The target is FYVE, RhoGEF and PH domain-containing protein 5-like isoform X1 from Notothenia coriiceps, possibly just one domain of it. Its site consists of strands and adjoining loops, where hydrophobic and charged side chains mix.

Target sequence: MSITQVTVTEEGSISGALQRSKKTKRNWKKLWFLLRDKVLYTYRVQEEKVASESLPLLGFTVKLPEKQWGEEEANVFQLYHKNTLYYSFRAEDTYTAERWVNAMEEATVL

Starting minibinder, 91 residues: MSPREKLIRYLRVLYRALRSLIRKVERKAAAGKGGEDSPEEEPAPFNYALDLYNEFKRMLRRATDPVIRRLLRAVIAAFKELLRKMIALAQ

Backbone model:
């Protein structure tokens, strides 16, 4: 006889591969990301133990690029502070992009 | 977790992230003497850091918890150091 336990879900934690660029549509670099406690950690590969960058998201705005072109704009989302683009990200599919956007938006406020 | 515990955890995490950002600016300053930097390098973080510095100063004025106050002072000091280094890099 098995007893079903309620699992406590860890808040605000999401990880995975994304492409990142400092531009809107070029110079994409595939990196591994962990978003935890409203800080976005960047790793060159999943196996690294030390993040190459730690970016607090508080105060950023998540935006989707304007639709102007075909699917190369698909699954892209961006971090802005006011009118300044900081990073663009591209996920492998729409579901992954939506999960990241929702998680990052939550991390931009306390 | 309680709201208090969440804030304490966040302030500790934020402090470590700010220390990492300070080191990044320091490395850029050490490497960037006189050379022409890429136009893609964006100084946008200054206004971002300044806005947050001011928000945390306001939060400290309202805070009563001794642990939260201590962490806020550390975070504010880290933002101040980051801002100073960004100003120095821009000159």
């Amino acid at each position: 006889m098995s007893i079903t336990q309620v699992t406590v879900t860890e808040e605000g934690s999401i990880s995975g591969a994304l492409q990142r660029s400092k531009k809107t549509k070029r110079n994409w670099k595939k990196l591994w990301f962990l978003l935890r406690d409203k800080v976005l950690y960047t790793y060159r590969v999943q196996e690294e133990k030390v993040a190459s960058e730690s970016l607090p998201l508080l105060g950023f705005t998540v935006k989707l690029p304007e639709k102007q072109w075909g699917e190369e704009e698909a699954n892209v989302f961006q971090l802005y502070h006011k009118n300044t683009l900081y990073y663009s990200f591209r996920a492998e599919d729409t579901y992954t992009a939506e999960r990241w956007v929702n998680a990052m938006e939550e991390a931009t406020v306390l | 977790m309680s709201p208090r515990e969440k804030l304490i955890r966040y302030l500790r995490v934020l402090y470590r992230a700010l220390r990492s950002l300070i080191r990044k600016v320091e490395r850029k300053a050490a490497a960037g003497k006189g050379g022409e930097d890429s136009p893609e390098e964006e100084p946008a973080p200054f206004n971002y850091a300044l806005d947050l510095y001011n928000e945390f100063k306001r939060m400290l004025r309202r805070a009563t918890d001794p642990v939260i106050r201590r962490l806020l002072r550390a975070v504010i000091a880290a933002f101040k150091e980051l801002l100073r280094k960004m100003i120095a890099l821009a000159q």

The binder meets this surface with helix 1, helix 2 and the loop between them. All structures and all gains or losses in binding are computational predictions, unconfirmed by measurement.

## Variant 1: E40R+N47H

E40R+N47H is predicted to impair binding severely. The binder's loop residue Glu40 starts out hydrogen-bonded to target Asn27, while Asn47 in helix 2 only grazes target His81. The variant cannot be placed reliably, and this pair alone does not separate the two effects.

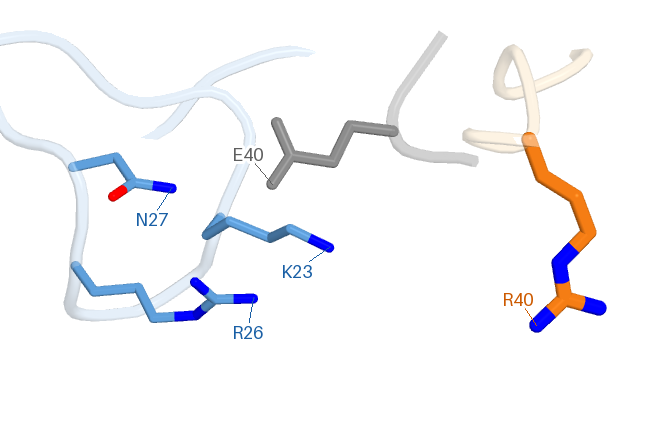
E40R overlaid on the earlier pose near target Lys23, Arg26 and Asn27, with the old side chain gray, the new one orange and target residues blue. Throughout, dashed lines are the polar contacts of just the one model drawn; the text goes by what most predictions agree on, which may be fewer bonds.

## Variant 2: K6V+Y48T

With K6V+Y48T, predicted binding is far weaker. Lys6 in helix 1 has no stable partner, but Tyr48 in helix 2 hydrogen-bonds to the target backbone at Pro56 and Leu58 and rests against Phe60 and His81 there. Threonine is probably too short to do the same, although no reliable pose emerges and K6V may contribute.

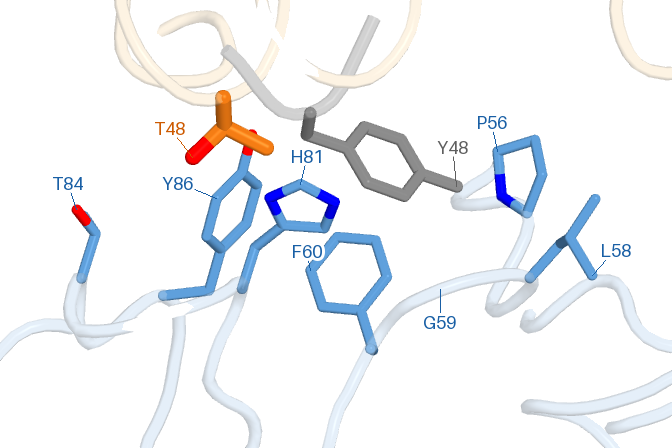
Y48T among target residues including Pro56, Leu58, Phe60 and His81.

## Variant 3: E40R

E40R alone is predicted to diminish binding sharply, so the damage needs no help from N47H. Again the pose is uncertain. Arginine replaces the glutamate that bonds to target Asn27, and nearby target lysines and arginine plausibly repel it. The start remains the best design so far.

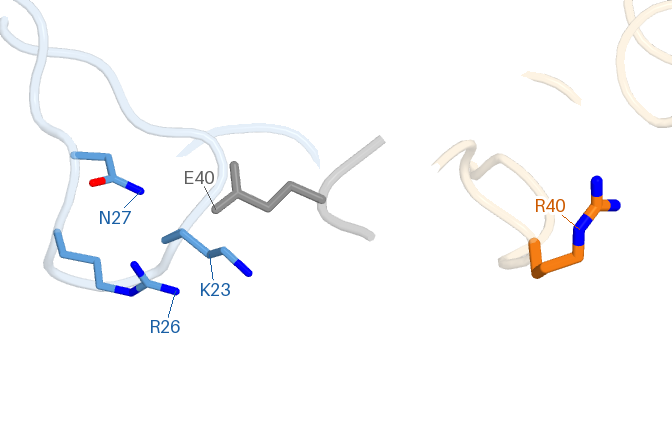
E40R superimposed on the earlier pose, beside target Lys23, Arg26 and Asn27.

## Variant 4: A44M+E55F

A44M+E55F is predicted to boost binding greatly. In the binder's loop, Ala44 touches target Thr84, whereas Met44 lies against target Pro56. In helix 2, the unengaged Glu55 becomes a phenylalanine that meets target Leu58 and Leu110, and binder Tyr48 adds packing against target Pro56. Burying more hydrophobic surface probably explains the gain, though neither change is isolated. Both are carried forward.

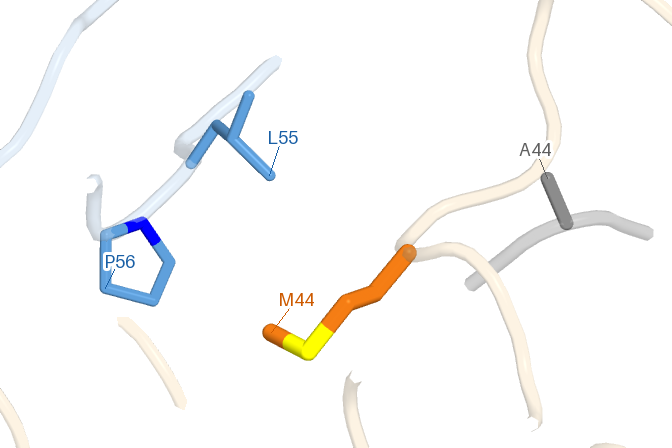
A44M near target Leu55 and Pro56, with the old binder overlaid on the new pose.

## Variant 5: P45A

P45A leaves predicted binding about the same. The binder's loop trades proline's packing against target Tyr86 for a backbone hydrogen bond to that residue, perhaps an even exchange. Pro45 stays.

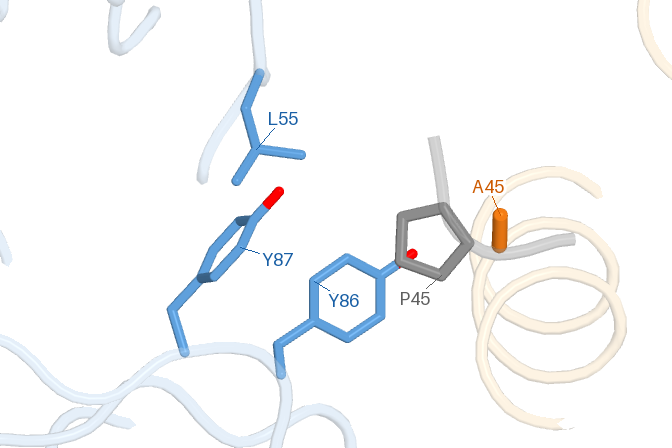
P45A beside target Leu55, Tyr86 and Tyr87.

## Variant 6: A17K+P45A

Predicted binding is much weaker with A17K+P45A. Ala17 in helix 1 only brushes the target, while lysine hydrogen-bonds to target Ser54 and presses against target Pro56. Binder Leu14 and Tyr48 lose their packing on that proline, and Ala45 scarcely reaches target Tyr86. Since P45A alone is neutral, the likely culprit is a long, charged side chain crowding a hydrophobic patch.

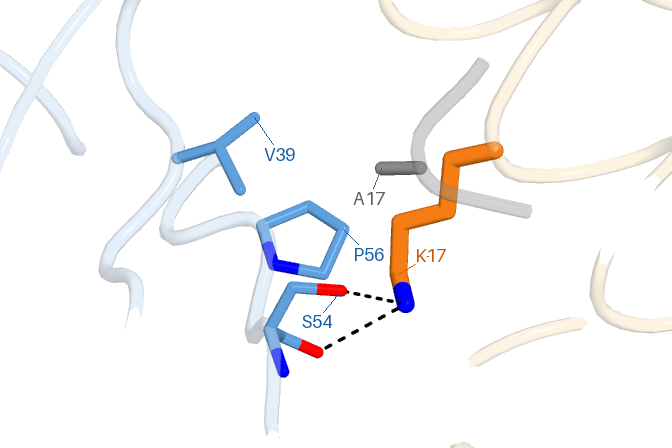
A17K with target Val39, Ser54 and Pro56.

## Variant 7: K24I+E42W

K24I+E42W is predicted to improve binding. In helix 1, Ile24 keeps lysine's contact with target Ser52 but loses the hydrogen bond to its backbone. The binder's Trp42 skims target Lys22, as glutamate does, and also target Glu53, while binder Tyr48 gains contact with target Tyr86. These small shifts do not clearly explain the gain. Both changes join the best design so far.

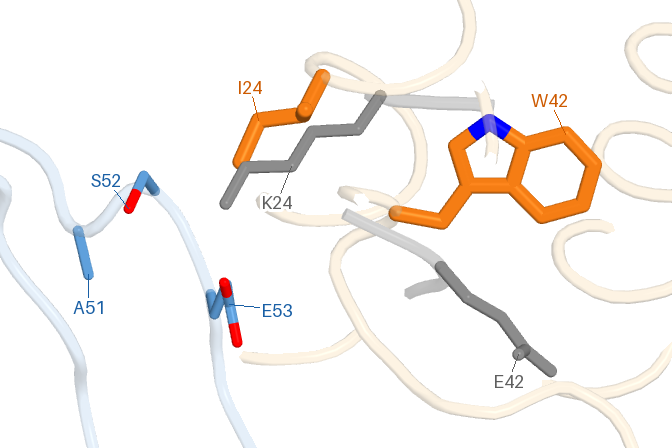
K24I+E42W with target Ala51, Ser52 and Glu53.

## Variant 8: A17Y

A17Y is predicted to impair binding. Unlike alanine, tyrosine sits firmly against target Val39, Ser54 and Pro56 and hydrogen-bonds to the serine. Despite some gains elsewhere, its helix 1 neighbors suffer: Leu14 leaves target Pro56, and Leu21 leaves target Glu53 and Ser54. The ring seems too bulky for this space.

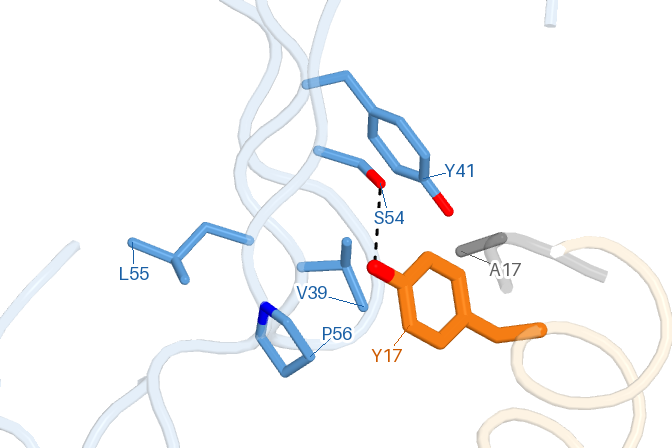
A17Y among target residues including Val39, Ser54 and Pro56.

## Variant 9: L21N

Predicted binding is stronger with L21N. Leucine in helix 1 leans on target Glu53 and Ser54, while asparagine keeps the serine contact and adds a hydrogen bond to its backbone. An amide probably suits this strand's available backbone better than a hydrocarbon does. Binder Pro43 also gains contact with target Glu53, and L21N is kept.

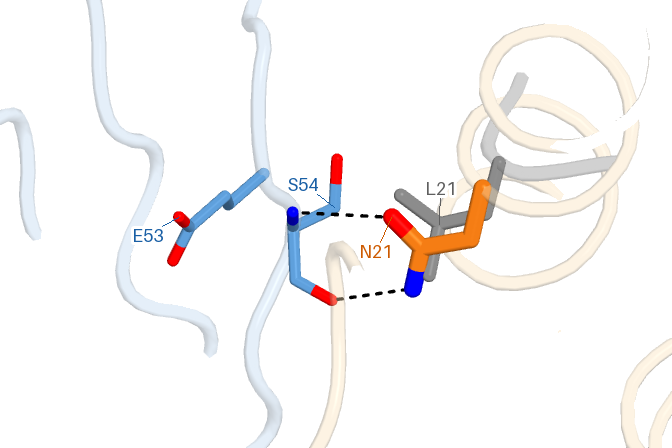
L21N beside target Glu53 and Ser54.

## Variant 10: Y10L

Y10L makes little difference to predicted binding. In helix 1, leucine retains tyrosine's contact with target Lys38 but not with target Leu110, suggesting that the extra reach is dispensable. The binder keeps Tyr10.

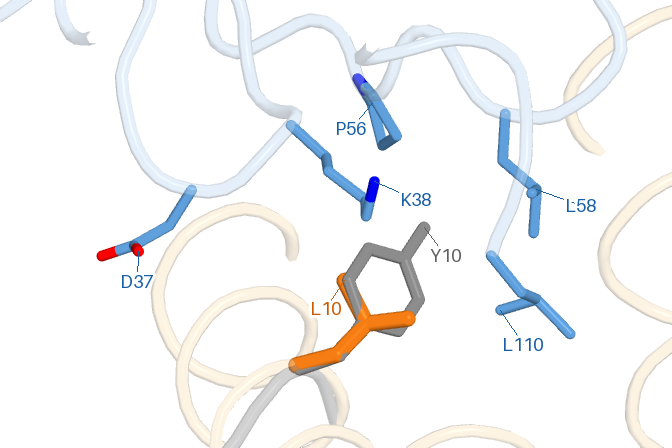
Y10L with target residues including Lys38 and Leu110.

## Variant 11: I24L

With I24L, predicted binding holds steady. Both isomers rest against target Ser52, which appears indifferent to where the side chain branches. The change is not adopted.

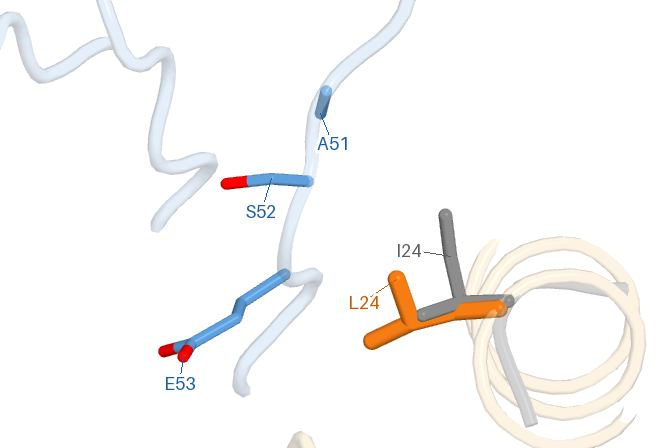
I24L near target Ala51, Ser52 and Glu53.

## Variant 12: R27Y+D51N

R27Y+D51N is predicted to leave binding essentially unchanged. In helix 1, Tyr27 loses arginine's glancing contact with target Val50. In helix 2, Asn51 still lies against target His81 and Lys82, but without aspartate's hydrogen bond and salt bridge. Those bonds may add little, perhaps because water competes for them. Neither change is kept.

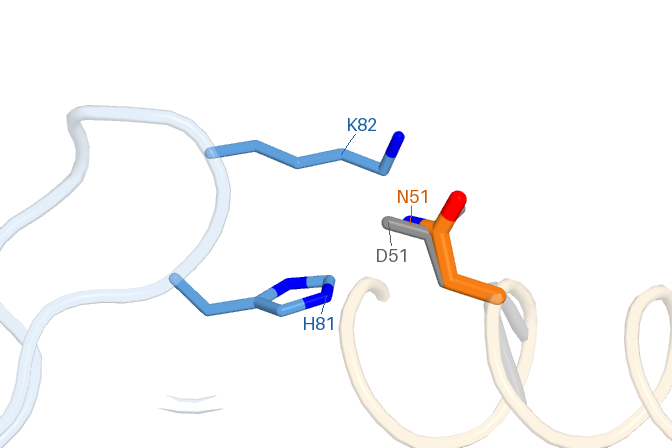
D51N beside target His81 and Lys82.

## Variant 13: E40P+P43S

Predicted binding is similar with E40P+P43S. In the best design so far, Glu40 forms a salt bridge with target Lys25 and a backbone hydrogen bond to target Lys22, and proline loses both. Binder Ser43 gives up proline's contact with target Glu53. Binder Trp42 settles against target Arg20 and Lys22, which may compensate. The pair is set aside.

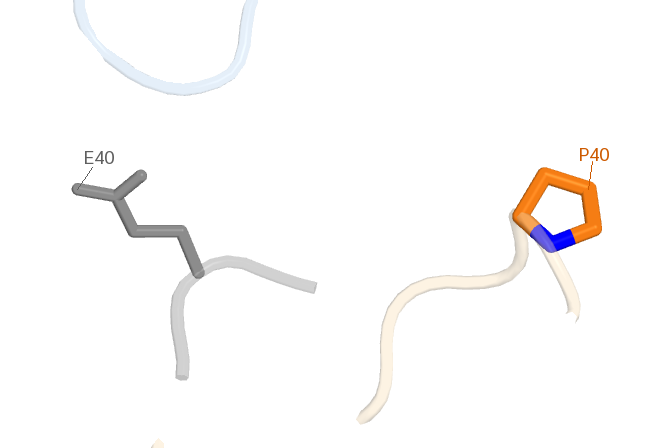
E40P with the old binder overlaid on the new pose and no target residue near enough to draw.

## Variant 14: P43A

P43A is predicted to diminish binding. Alanine loses proline's contact with target Glu53, and binder Asn21, Ile24 and Glu40 each lose an interaction too. Proline may help shape the loop, although the neutral pair containing P43S shows that it is not always required.

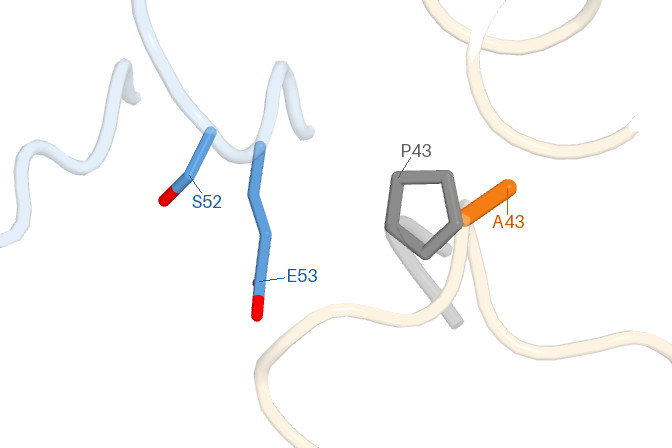
P43A near target Ser52 and Glu53.

## Variant 15: N21F+P45F

For N21F+P45F, predicted binding is far weaker. Binder Phe21 lacks asparagine's hydrogen bond to target Ser54 and hardly reaches it. Binder Phe45 keeps proline's contact with target Tyr86 but loses target Tyr87, and other loop contacts rearrange. The lost bond and the added bulk are both plausible causes, and they cannot be separated here.

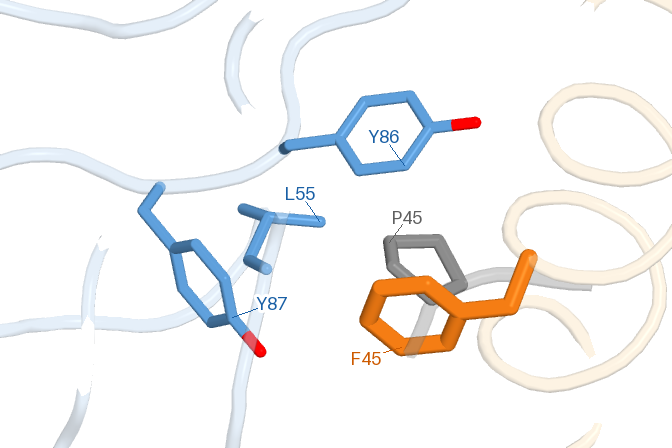
P45F with target Leu55, Tyr86 and Tyr87.

## Variant 16: I24F+E40D

I24F+E40D has no clear effect on predicted binding. Binder Phe24 still meets target Ser52, and Asp40 preserves the backbone hydrogen bond to target Lys22 and the salt bridge with target Lys25. The shorter acid seems adequate, but neither change is retained.

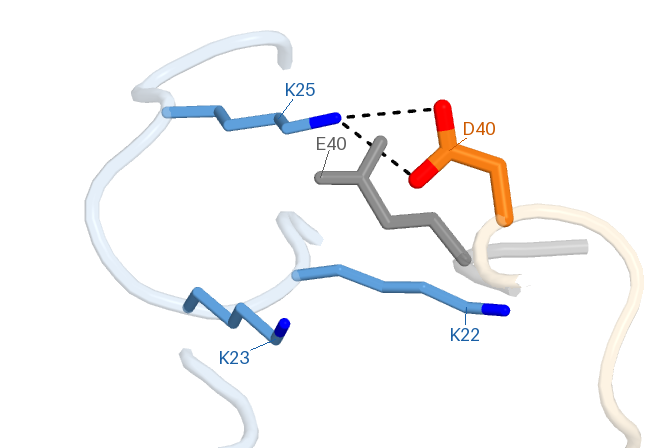
E40D beside target Lys22, Lys23 and Lys25.

## Variant 17: I24K+D37E

Predicted binding stays level with I24K+D37E. Restoring binder Lys24 loosens the contact with target Ser52, and binder loop position 37 has no lasting partner as either acid. This hints that isoleucine is not essential, though the best design so far stays as it is.

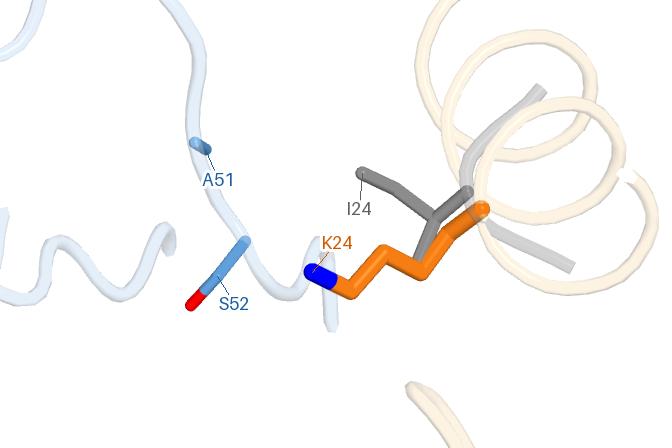
I24K near target Ala51 and Ser52.

## Variant 18: A17V+P43A

A17V+P43A is predicted to leave binding about where it is. Binder Val17 fits against target Val39, Ser54 and Pro56 more closely than alanine, while Ala43 again loses target Glu53. Because P43A alone is unfavorable, the compact valine may be offsetting it. The pair is not carried forward.

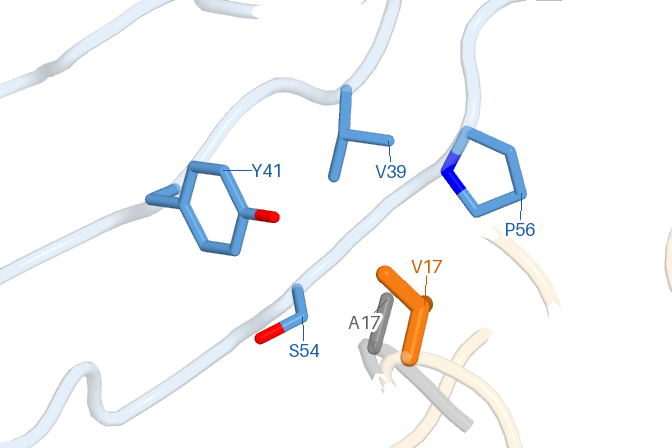
A17V with target Val39, Tyr41, Ser54 and Pro56.

## The overall best design

Variant 9 is the overall best, carrying L21N+K24I+E42W+A44M+E55F. Its predicted binding is far stronger than that of the start, and its interface is modelled with confidence.

Final sequence: MSPREKLIRYLRVLYRALRSNIRIVERKAAAGKGGEDSPEEWPMPFNYALDLYNFFKRMLRRATDPVIRRLLRAVIAAFKELLRKMIALAQ

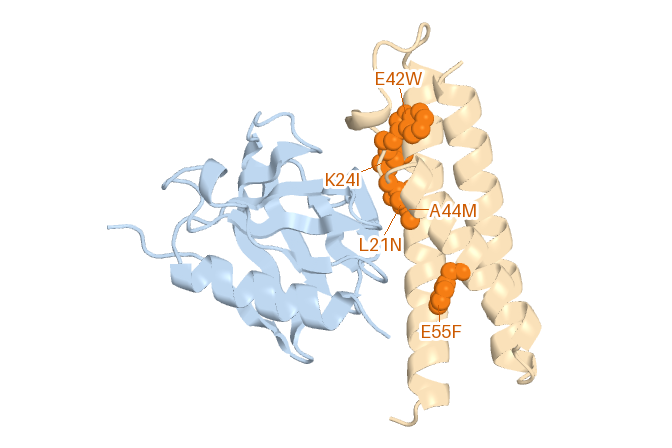
The final complex, with the target pale blue, the binder pale orange and side chains that differ from the start as orange spheres.

## What this target wants

The predictions favor hydrophobic cover over target Pro56 and Leu58, supplied by binder Leu14, Met44, Leu52, Phe55 and Phe56, with Met44 and Phe55 supported as a pair. They also favor hydrogen bonds to the target backbone, from a tyrosine at binder position 48 and a small amide at 21.

In the binder's loop, proline is preferred to alanine at 43. An acid at 40 suits the target's basic loop, although proline is tolerated there alongside P43S. Binder positions 10, 24 and 51 accept the alternatives tried, and 45 accepts alanine.

The predictions argue against arginine at binder position 40 and against lysine or tyrosine at 17, where alanine or valine fits. Shortening binder Tyr48 and placing phenylalanine at 21 or 45 also look risky, though that evidence comes only from paired changes.